User: What surface does this minibinder cover on the MAGE domain-containing protein from Candidatus Bathyarchaeota archaeon?

The target: MPPEEVRPESGVRIKKGELEVEVWGSREFVESTLEKLKEEFFKKEVLVTQTVKPSSPSMTFTEYLAEEAKVLGREPDTLKGYEKILLIGYYIYTTENRDFTYEDIERLKTEARLSGLENPRQYMGVLIRKGYVSETGTEGGKKVFRMLRRGLQYVESGFREAEA

The starting binder: SRRREMLFEAAYERHRARGGRVSREEYRELFRTLFKAFSAYVRGMGLSEDERAFAFYRALRRNIRIRRN

Here is the predicted structure of the unmutated complex.
Amino acid sequence: MPPEEVRPESGVRIKKGELEVEVWGSREFVESTLEKLKEEFFKKEVLVTQTVKPSSPSMTFTEYLAEEAKVLGREPDTLKGYEKILLIGYYIYTTENRDFTYEDIERLKTEARLSGLENPRQYMGVLIRKGYVSETGTEGGKKVFRMLRRGLQYVESGFREAEA
Amino acid sequence: SRRREMLFEAAYERHRARGGRVSREEYRELFRTLFKAFSAYVRGMGLSEDERAFAFYRALRRNIRIRRN
Repeated sequence: MPPEEVRPESGVRIKKGELEVEVWGSREFVESTLEKLKEEFFKKEVLVTQTVKPSSPSMTFTEYLAEEAKVLGREPDTLKGYEKILLIGYYIYTTENRDFTYEDIERLKTEARLSGLENPRQYMGVLIRKGYVSETGTEGGKKVFRMLRRGLQYVESGFREAEA
Repeated sequence: SRRREMLFEAAYERHRARGGRVSREEYRELFRTLFKAFSAYVRGMGLSEDERAFAFYRALRRNIRIRRN
């Protein structure tokens, strides 16, 4: 995914009798997933496909962090400050499909009792320099930040940078 | 892999806990097929096996819904 802009999300629902699979995301992700499902899982079946809007189950940030601890093999509170901000941005991106603000950081860090984010502006500068986040503008006088592809990948990799 | 099997178990347990009616065997086949699709989608990103499994689990929770009505 070469551009650093957020791609519009789209969705497809595939049905075979009572079984339903819904897939949301970039067009490329949705199309490749649909093709693999048709080829390897549904095969010769008559399928009903329809466009759907994004839908996700409710999940609190605290629940999200509990799952992250399992995958990371460590407590999220041991992450670097800018990595904690990336988790917050990623959570907002995946559950609310929007950019995030310092107000979001304050709210979610308080909810989850995350330490070390008393001065998030310093960490945001690091994230921008690393190309993980960009400042996209203001809304209601508050700065708005967007997760970039490189930042999303960094979170998805479990905070592992590519080796030189 | 051990991580992939751990994530399958977590995903299936979550499905059942939410009242899901897809059998364990059918869910495993879907999980395997979806993981293949996801792996192809991220192939150019230089992810390790564990990184790929983790990213897939997130996509499964956020971007994919499996249910039997």

Expert: The binder's second helix lies against a target helix bearing Phe29, Leu37, Glu40 and Phe41. Its third helix meets an acidic patch around target Glu67, Glu68 and Glu156, and its tail pairs with the target strand running from Glu20 to Trp24. All structures and binding outcomes here are computed, with no affinity measurements behind them. Each mutant is compared with the template, the best design so far.

User: Do Thr33 to Val, Ala37 to Gly, Phe54 to Arg and Ala55 to Arg do anything to binding?

Expert: Yes, they are predicted to strengthen it, and this mutant becomes the template. Val33 keeps threonine's contacts and adds target Glu40, while Gly37 hydrogen-bonds through its backbone to target Ser32. Arg54 trades some of phenylalanine's packing for a hydrogen bond to the target's Ser157 backbone, and Arg55 forms a salt bridge with target Glu156. Positive charge plausibly suits this acidic patch, though no mutation can be credited alone.

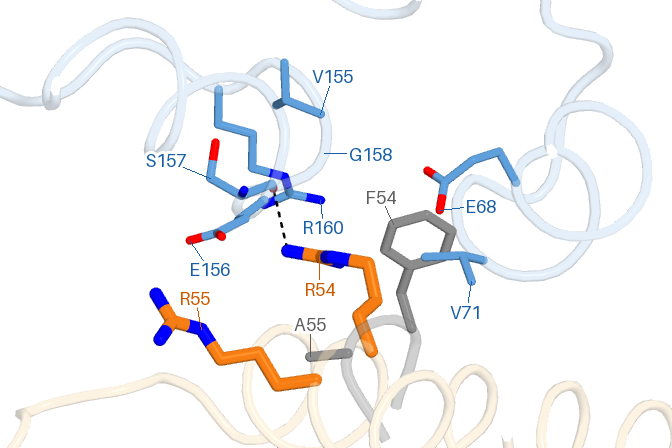
Phe54 to Arg and Ala55 to Arg near target Glu156 and Ser157, with old side chains gray, new ones orange and target residues blue. Only one of the repeated predictions is pictured each time, with dashes for its possible hydrogen bonds; the discussion ignores those that don't recur across predictions.

User: True or false: Arg32 to Leu, Tyr57 to Phe and Arg68 to Glu change binding very little.

Expert: False; predicted binding deteriorates sharply. Leu32 cannot keep the salt bridge to target Glu40, Phe57 lacks the hydroxyl that bonded to target Glu67, and the binder's new Glu68 puts negative charge beside target Glu18. The binder also shifts position.

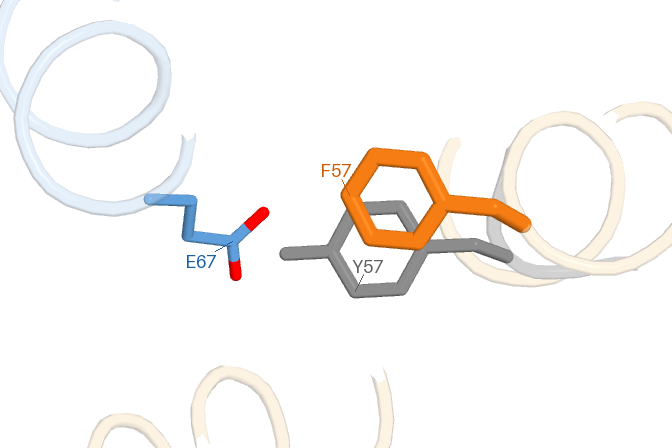
Tyr57 to Phe near target Glu67, with the old binder laid onto the new pose.

User: Would Met6 to Arg, Lys36 to Glu and Arg58 to His be expected to raise or lower binding?

Expert: Lower it, most likely. Arg6 finds no lasting partner, and Glu36 replaces a salt bridge to target Glu40 with a meeting of like charges. His58 touches target Val71 but gives up the bridge to target Glu68. The lost charge pairs may explain the decline and the altered pose.

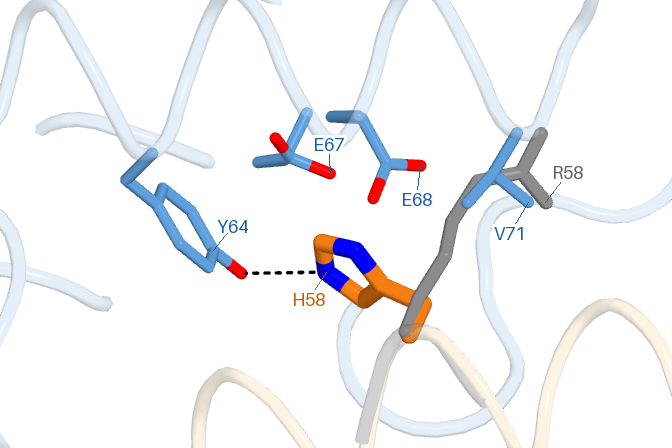
Arg58 to His near target Glu68 and Val71, with the old binder overlaid on the new pose.

User: Is the binder worse after Arg3 to Met, Phe35 to Tyr, Ala40 to Asp and Arg58 to Tyr?

Expert: Yes, it is predicted to bind worse. Met3 loses hydrogen bonds to the target backbone at Val71 and Leu72, and position 35 makes no lasting contact either way. Yet Asp40 gains a salt bridge to target Lys36, and Tyr58 swaps arginine's bridge for a hydrogen bond to target Glu68 and broader packing. These contacts don't clearly explain the decline.

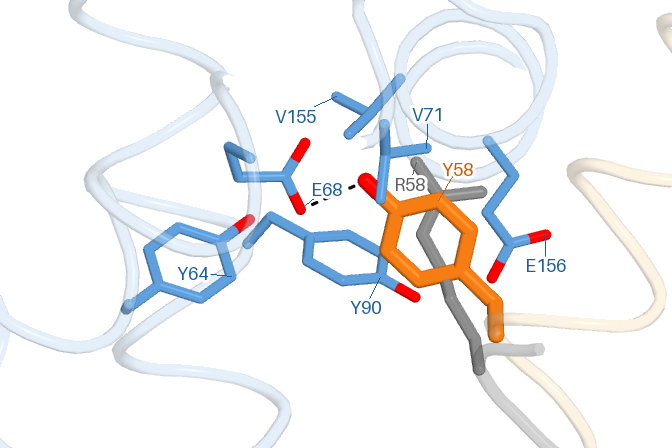
Arg58 to Tyr among target Glu68, Tyr90 and Glu156.

User: Do Gly37 to Arg, Arg58 to Leu, Arg61 to Glu and Arg65 to Pro leave binding unchanged?

Expert: No, modelled binding falls steeply. The three replaced arginines lose their salt bridges to target Glu68, Glu67 and Glu22, respectively. Proline also lacks the backbone NH useful for strand pairing, although a backbone bond to target Glu22 survives. Arg37 inserts a long side chain against target Ser32 and Thr33, perhaps contributing to the binder's displacement.

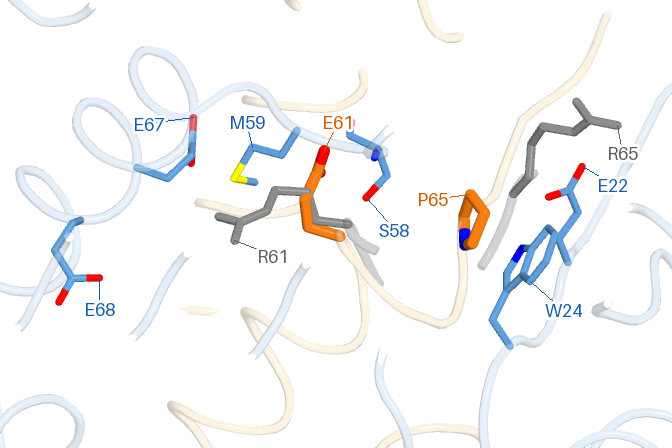
Arg65 to Pro and Arg61 to Glu, with target Glu22, Trp24, Met59 and Glu67.

User: Do Arg3 to Tyr, Tyr41 to Trp and Arg54 to Ala affect binding at all?

Expert: Not really; the prediction is about neutral, and the template stays. Tyr3 keeps a hydrogen bond to the target's Val71 backbone, and Trp41 covers target Glu28 and Phe29 as tyrosine does. Ala54 loses the bond to target Ser157 but also removes a positive charge near target Arg160, so those effects may cancel.

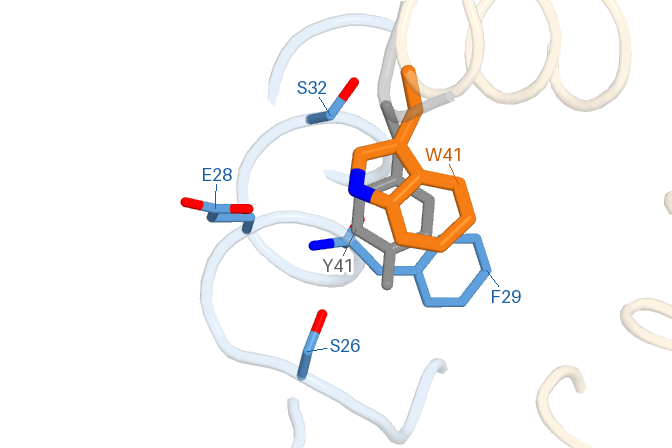
Tyr41 to Trp beside target Glu28 and Phe29.

User: True or false: Lys36 to Pro, Arg61 to Tyr and Arg67 to Asn make little difference.

Expert: False; computed binding weakens. The mutations remove salt bridges to target Glu40, Glu67 and Glu20, respectively, and proline probably strains the second helix. Tyr61 gains a hydrogen bond to target Glu68 and Asn67 preserves the strand pairing, but apparently that is not enough.

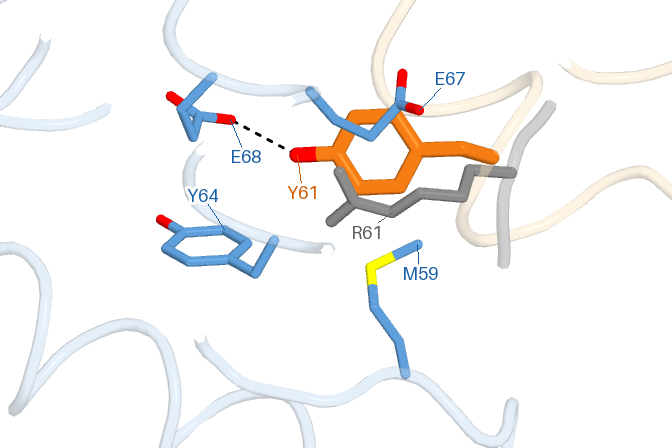
Arg61 to Tyr near target Met59, Glu67 and Glu68.

User: Should Ala10 to Glu, Val33 to Gln and Ala40 to Glu raise or lower binding?

Expert: The prediction is that they lower it. Glu10 loses alanine's contact with target Lys70, and the binder's Glu40 finds no steady partner. Gln33 gives up valine's contact with target Lys36 and Phe41, suggesting that a compact nonpolar group fits better there. The pose moves too.

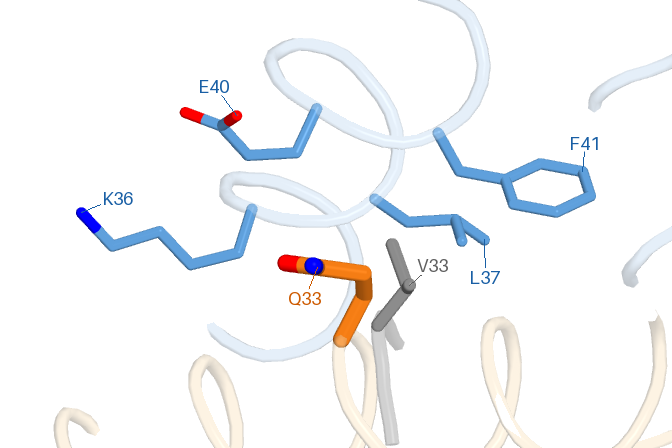
Val33 to Gln among target Lys36, Leu37, Glu40 and Phe41.

User: Do Glu26 to Asp, Leu30 to Gln and Ala59 to Leu make a worse binder?

Expert: Yes, a much worse one by prediction. The shorter Asp26 no longer reaches target Phe41, while Leu59 settles against target Phe29, which alanine only grazes. Gln30 extends from target Phe41 to Leu19, Val21 and Phe42, but burying a polar amide among such greasy residues is probably costly.

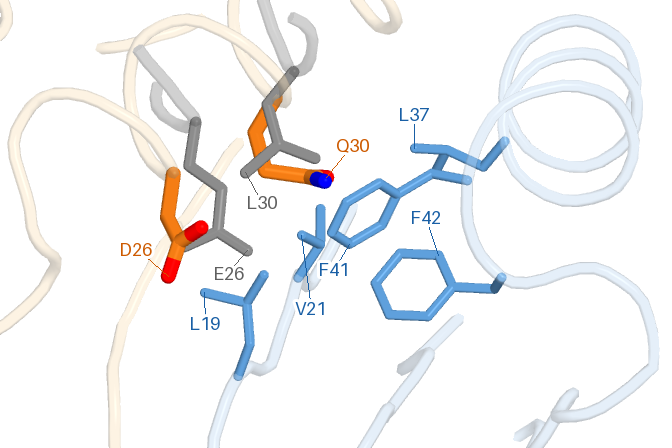
Leu30 to Gln and Glu26 to Asp by target Leu19, Val21, Phe41 and Phe42.

User: Is binding unchanged by Arg14 to Val, Glu29 to Ile, Ala59 to Arg and Arg67 to Met?

Expert: No, it is expected to go down. Val14 remains marginal, Ile29 keeps the contact with target Phe41, and Arg59 rests against target Phe29. Met67 retains the backbone pairing with target Glu20 but loses the salt bridge. That may matter, as may the bridge lost elsewhere between binder Arg32 and target Glu40.

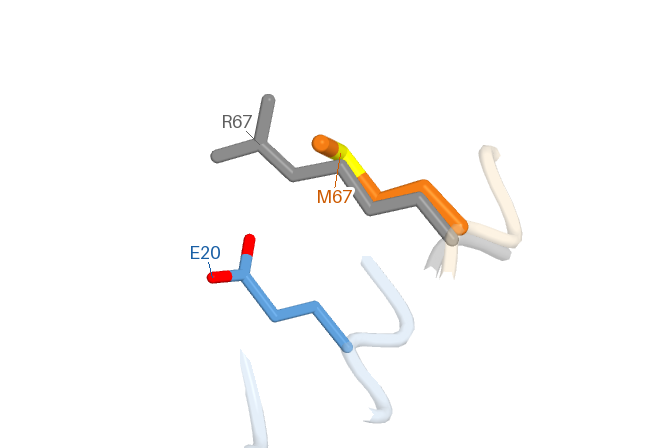
Arg67 to Met opposite target Glu20.

User: Do Leu30 to Val, Arg32 to Lys, Ala40 to Lys and Arg62 to Lys do anything to binding?

Expert: Yes, they weaken it in the predictions. Val30 still touches target Phe41, Lys62 keeps the backbone bond to target Lys53, and Lys40 gains a salt bridge to target Glu35. Lys32, however, loses the bridge to target Glu40, so charge alone may not replace arginine's reach.

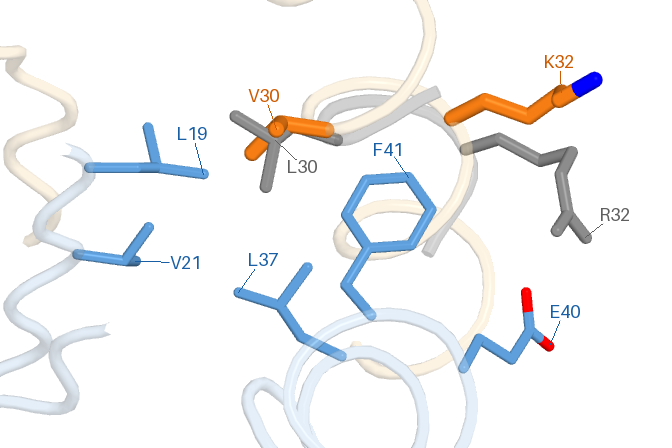
Leu30 to Val and Arg32 to Lys near target Glu40 and Phe41.

User: True or false: Ala10 to Tyr, Leu34 to Lys and Tyr57 to Val hardly alter binding.

Expert: False; the predicted outcome is far worse, and the binder cannot be placed reliably, so its new contacts are unknown. In the template, Ala10 touches target Lys70, Leu34 meets target Leu37, and Tyr57 engages target Glu67 and Val71. Burying a charge at position 34 or removing the ring at 57 could plausibly disrupt that fit.

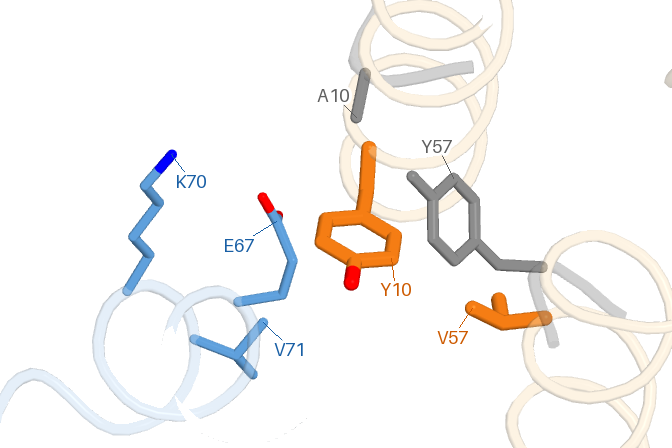
Ala10 to Tyr and Tyr57 to Val, with target Glu67, Lys70 and Val71.

User: Would Ala10 to Leu, Val22 to Phe, Glu51 to Lys and Arg67 to Glu raise or lower binding?

Expert: Most likely lower it, and greatly, by prediction. Leu10 and Lys51 lose contact with target Lys70 and Ser157, respectively, though Phe22 leans more firmly on target Leu19. The binder's Glu67 stays paired with target Glu20 through the backbone, but probably repels the side chain that arginine attracts.

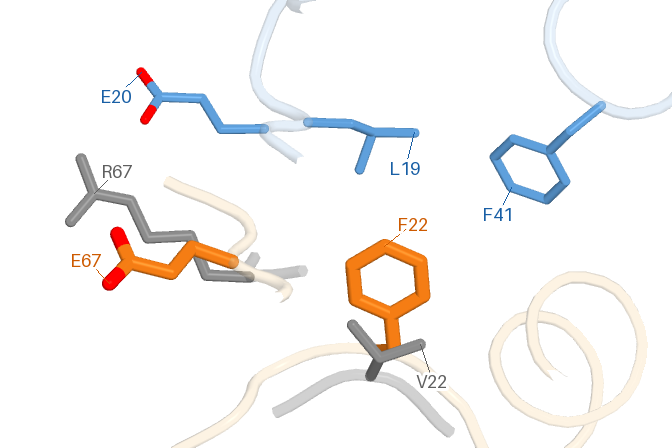
Arg67 to Glu and Val22 to Phe near target Glu20 and Leu19.

User: Is the binder worse with Val22 to Ile, Gly37 to Tyr and Tyr57 to Lys?

Expert: Yes, its modelled binding is far weaker. Ile22 adds packing with target Leu19, but Lys57 loses tyrosine's hold on target Glu67 and Val71. Tyr37 presses against target Phe29, Ser32, Thr33 and Lys36, where glycine allows a close backbone approach. As with arginine there, the pose shifts, hinting that room is limited.

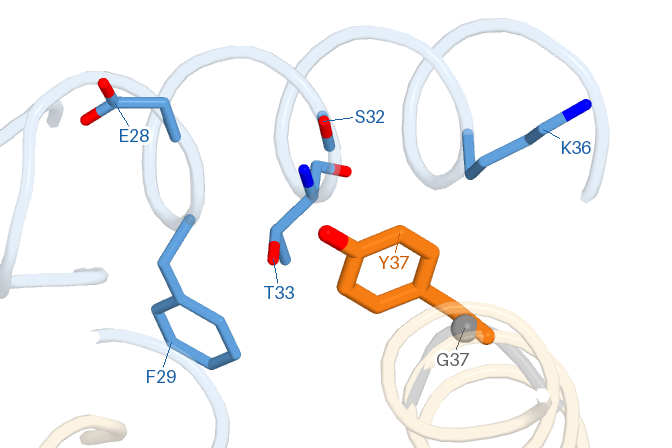
Gly37 to Tyr against target Phe29, Ser32, Thr33 and Lys36, with the old binder superposed on the new pose.

User: Do Leu34 to Val, Arg58 to Gln and Asn63 to Gln leave binding as it is?

Expert: No, predicted binding drops. Val34 touches target Thr33 instead of Leu37, and Gln58 exchanges the salt bridge to target Glu68 for contact with Glu156. Gln63 keeps the backbone bonds to target Trp24 but loses the hydrogen bond to target Glu9. Even conservative changes in length seem to disturb the fit.

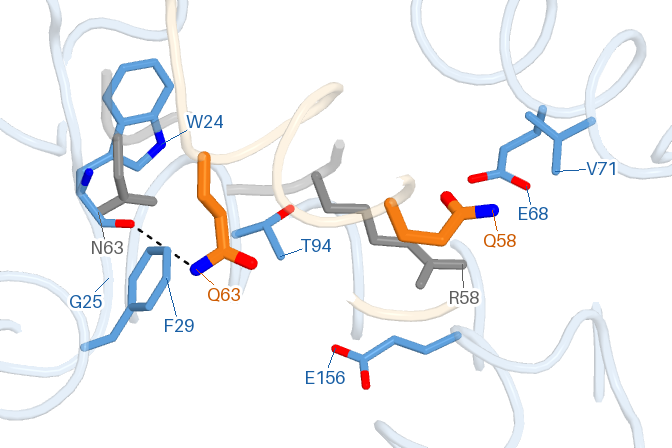
Asn63 to Gln and Arg58 to Gln, with target Trp24, Glu68 and Glu156.

User: Do Ala10 to Ile, Ala40 to Asp and Arg58 to Tyr have any effect?

Expert: Yes, computed binding strengthens, making this the new template. Ile10 extends alanine's contact with target Lys70 to Glu67 and Val71, and Asp40 bridges to target Lys36. Tyr58 replaces the salt bridge to target Glu68 with a hydrogen bond and nestles among target Val71, Tyr90 and Glu156. The same Asp40 and Tyr58 appear in the weaker mutant with Met3 and Tyr35, so the accompanying mutations evidently matter.

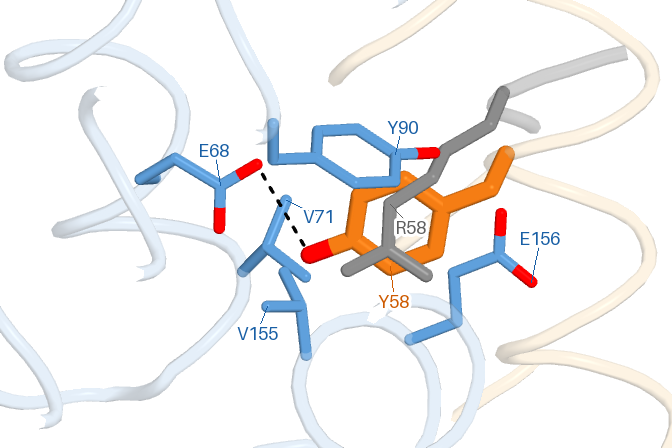
Arg58 to Tyr beside target Glu68, Val71, Tyr90 and Glu156.

User: True or false: Arg18 to Lys, Tyr41 to Trp and Tyr58 to Arg change binding very little.

Expert: False; binding is predicted to deteriorate. Lys18 loses faint contacts around target Met59, and Trp41 drops a hydrogen bond that tyrosine makes to target Ser26 in this template. Arg58 only brushes target Tyr90 and Glu156, without regaining its bridge to target Glu68. Since Trp41 also appears in a neutral mutant, losing the ring at 58 is a reasonable suspect.

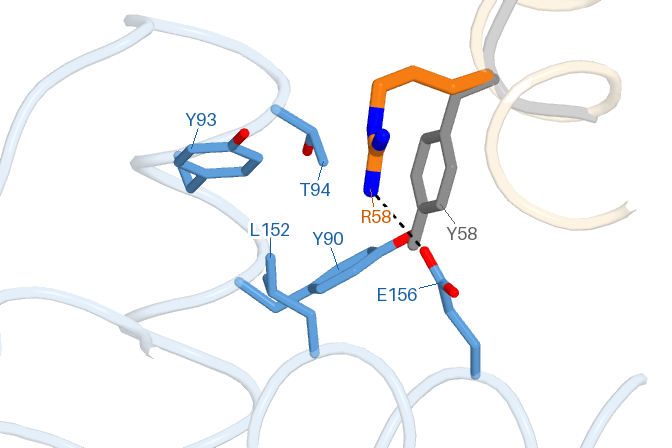
Tyr58 to Arg near target Tyr90 and Glu156, with the old binder laid over the new pose.

User: Would Arg3 to Leu, His15 to Tyr and Met45 to Glu be expected to raise or lower binding?

Expert: Raise it, most likely, and this mutant becomes the template. Leu3 removes a positive charge near target Arg160, and binder Arg18 gains a salt bridge to target Glu67. Neither Leu3 nor Tyr15 holds a steady target contact, and Glu45 only skims target Gln153, so the direct contacts explain little.

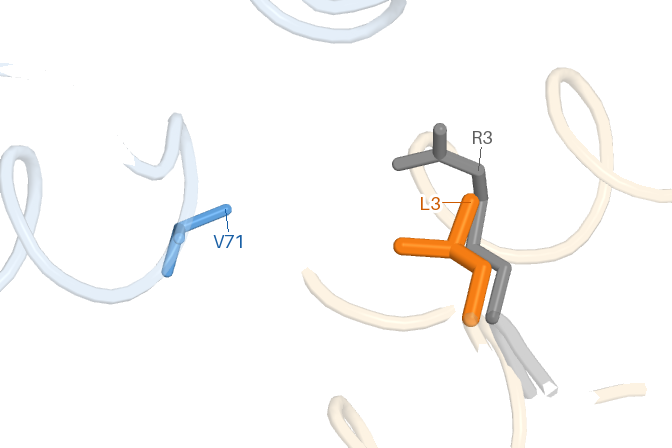
Arg3 to Leu, shown with target Val71.

User: Which design is best overall?

Expert: That last template, which is predicted to bind far better than the start and has a confidently modelled interface. It carries Leu3, Ile10, Tyr15, Val33, Gly37, Asp40, Glu45, Arg54, Arg55 and Tyr58.

Its sequence: SRLREMLFEIAYERYRARGGRVSREEYRELFRVLFKGFSDYVRGEGLSEDERARRFYYALRRNIRIRRN

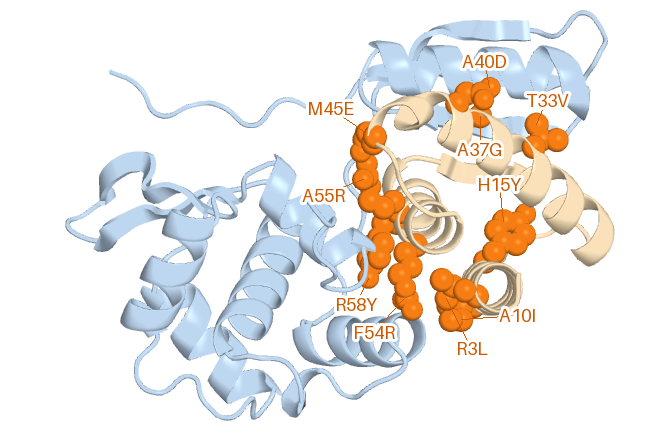
The final complex, with the target pale blue, the binder pale orange and side chains that differ from the start as orange spheres.

User: What does this target want from a binder?

Expert: With the caution that the mutations all come in groups, the predictions favor positive side chains facing its glutamates: binder Arg32 and Lys36 at target Glu40, Arg61 at target Glu67 and Glu68, and Arg65 and Arg67 on a strand paired with target Glu22 and Glu20. Binder Asn63 anchors that strand at target Trp24, and Asp40 complements target Lys36.

They also favor nonpolar binder Leu30, Val33 and Leu34 against target Leu37 and Phe41, a tiny residue at 37 and an aromatic ring at 41. Around target Val71, they prefer binder Ile10 with tyrosines at 57 and 58. They disfavor acids facing the target's glutamates, polar groups in the nonpolar patch, bulk at 37, and proline in the contacting helix or strand.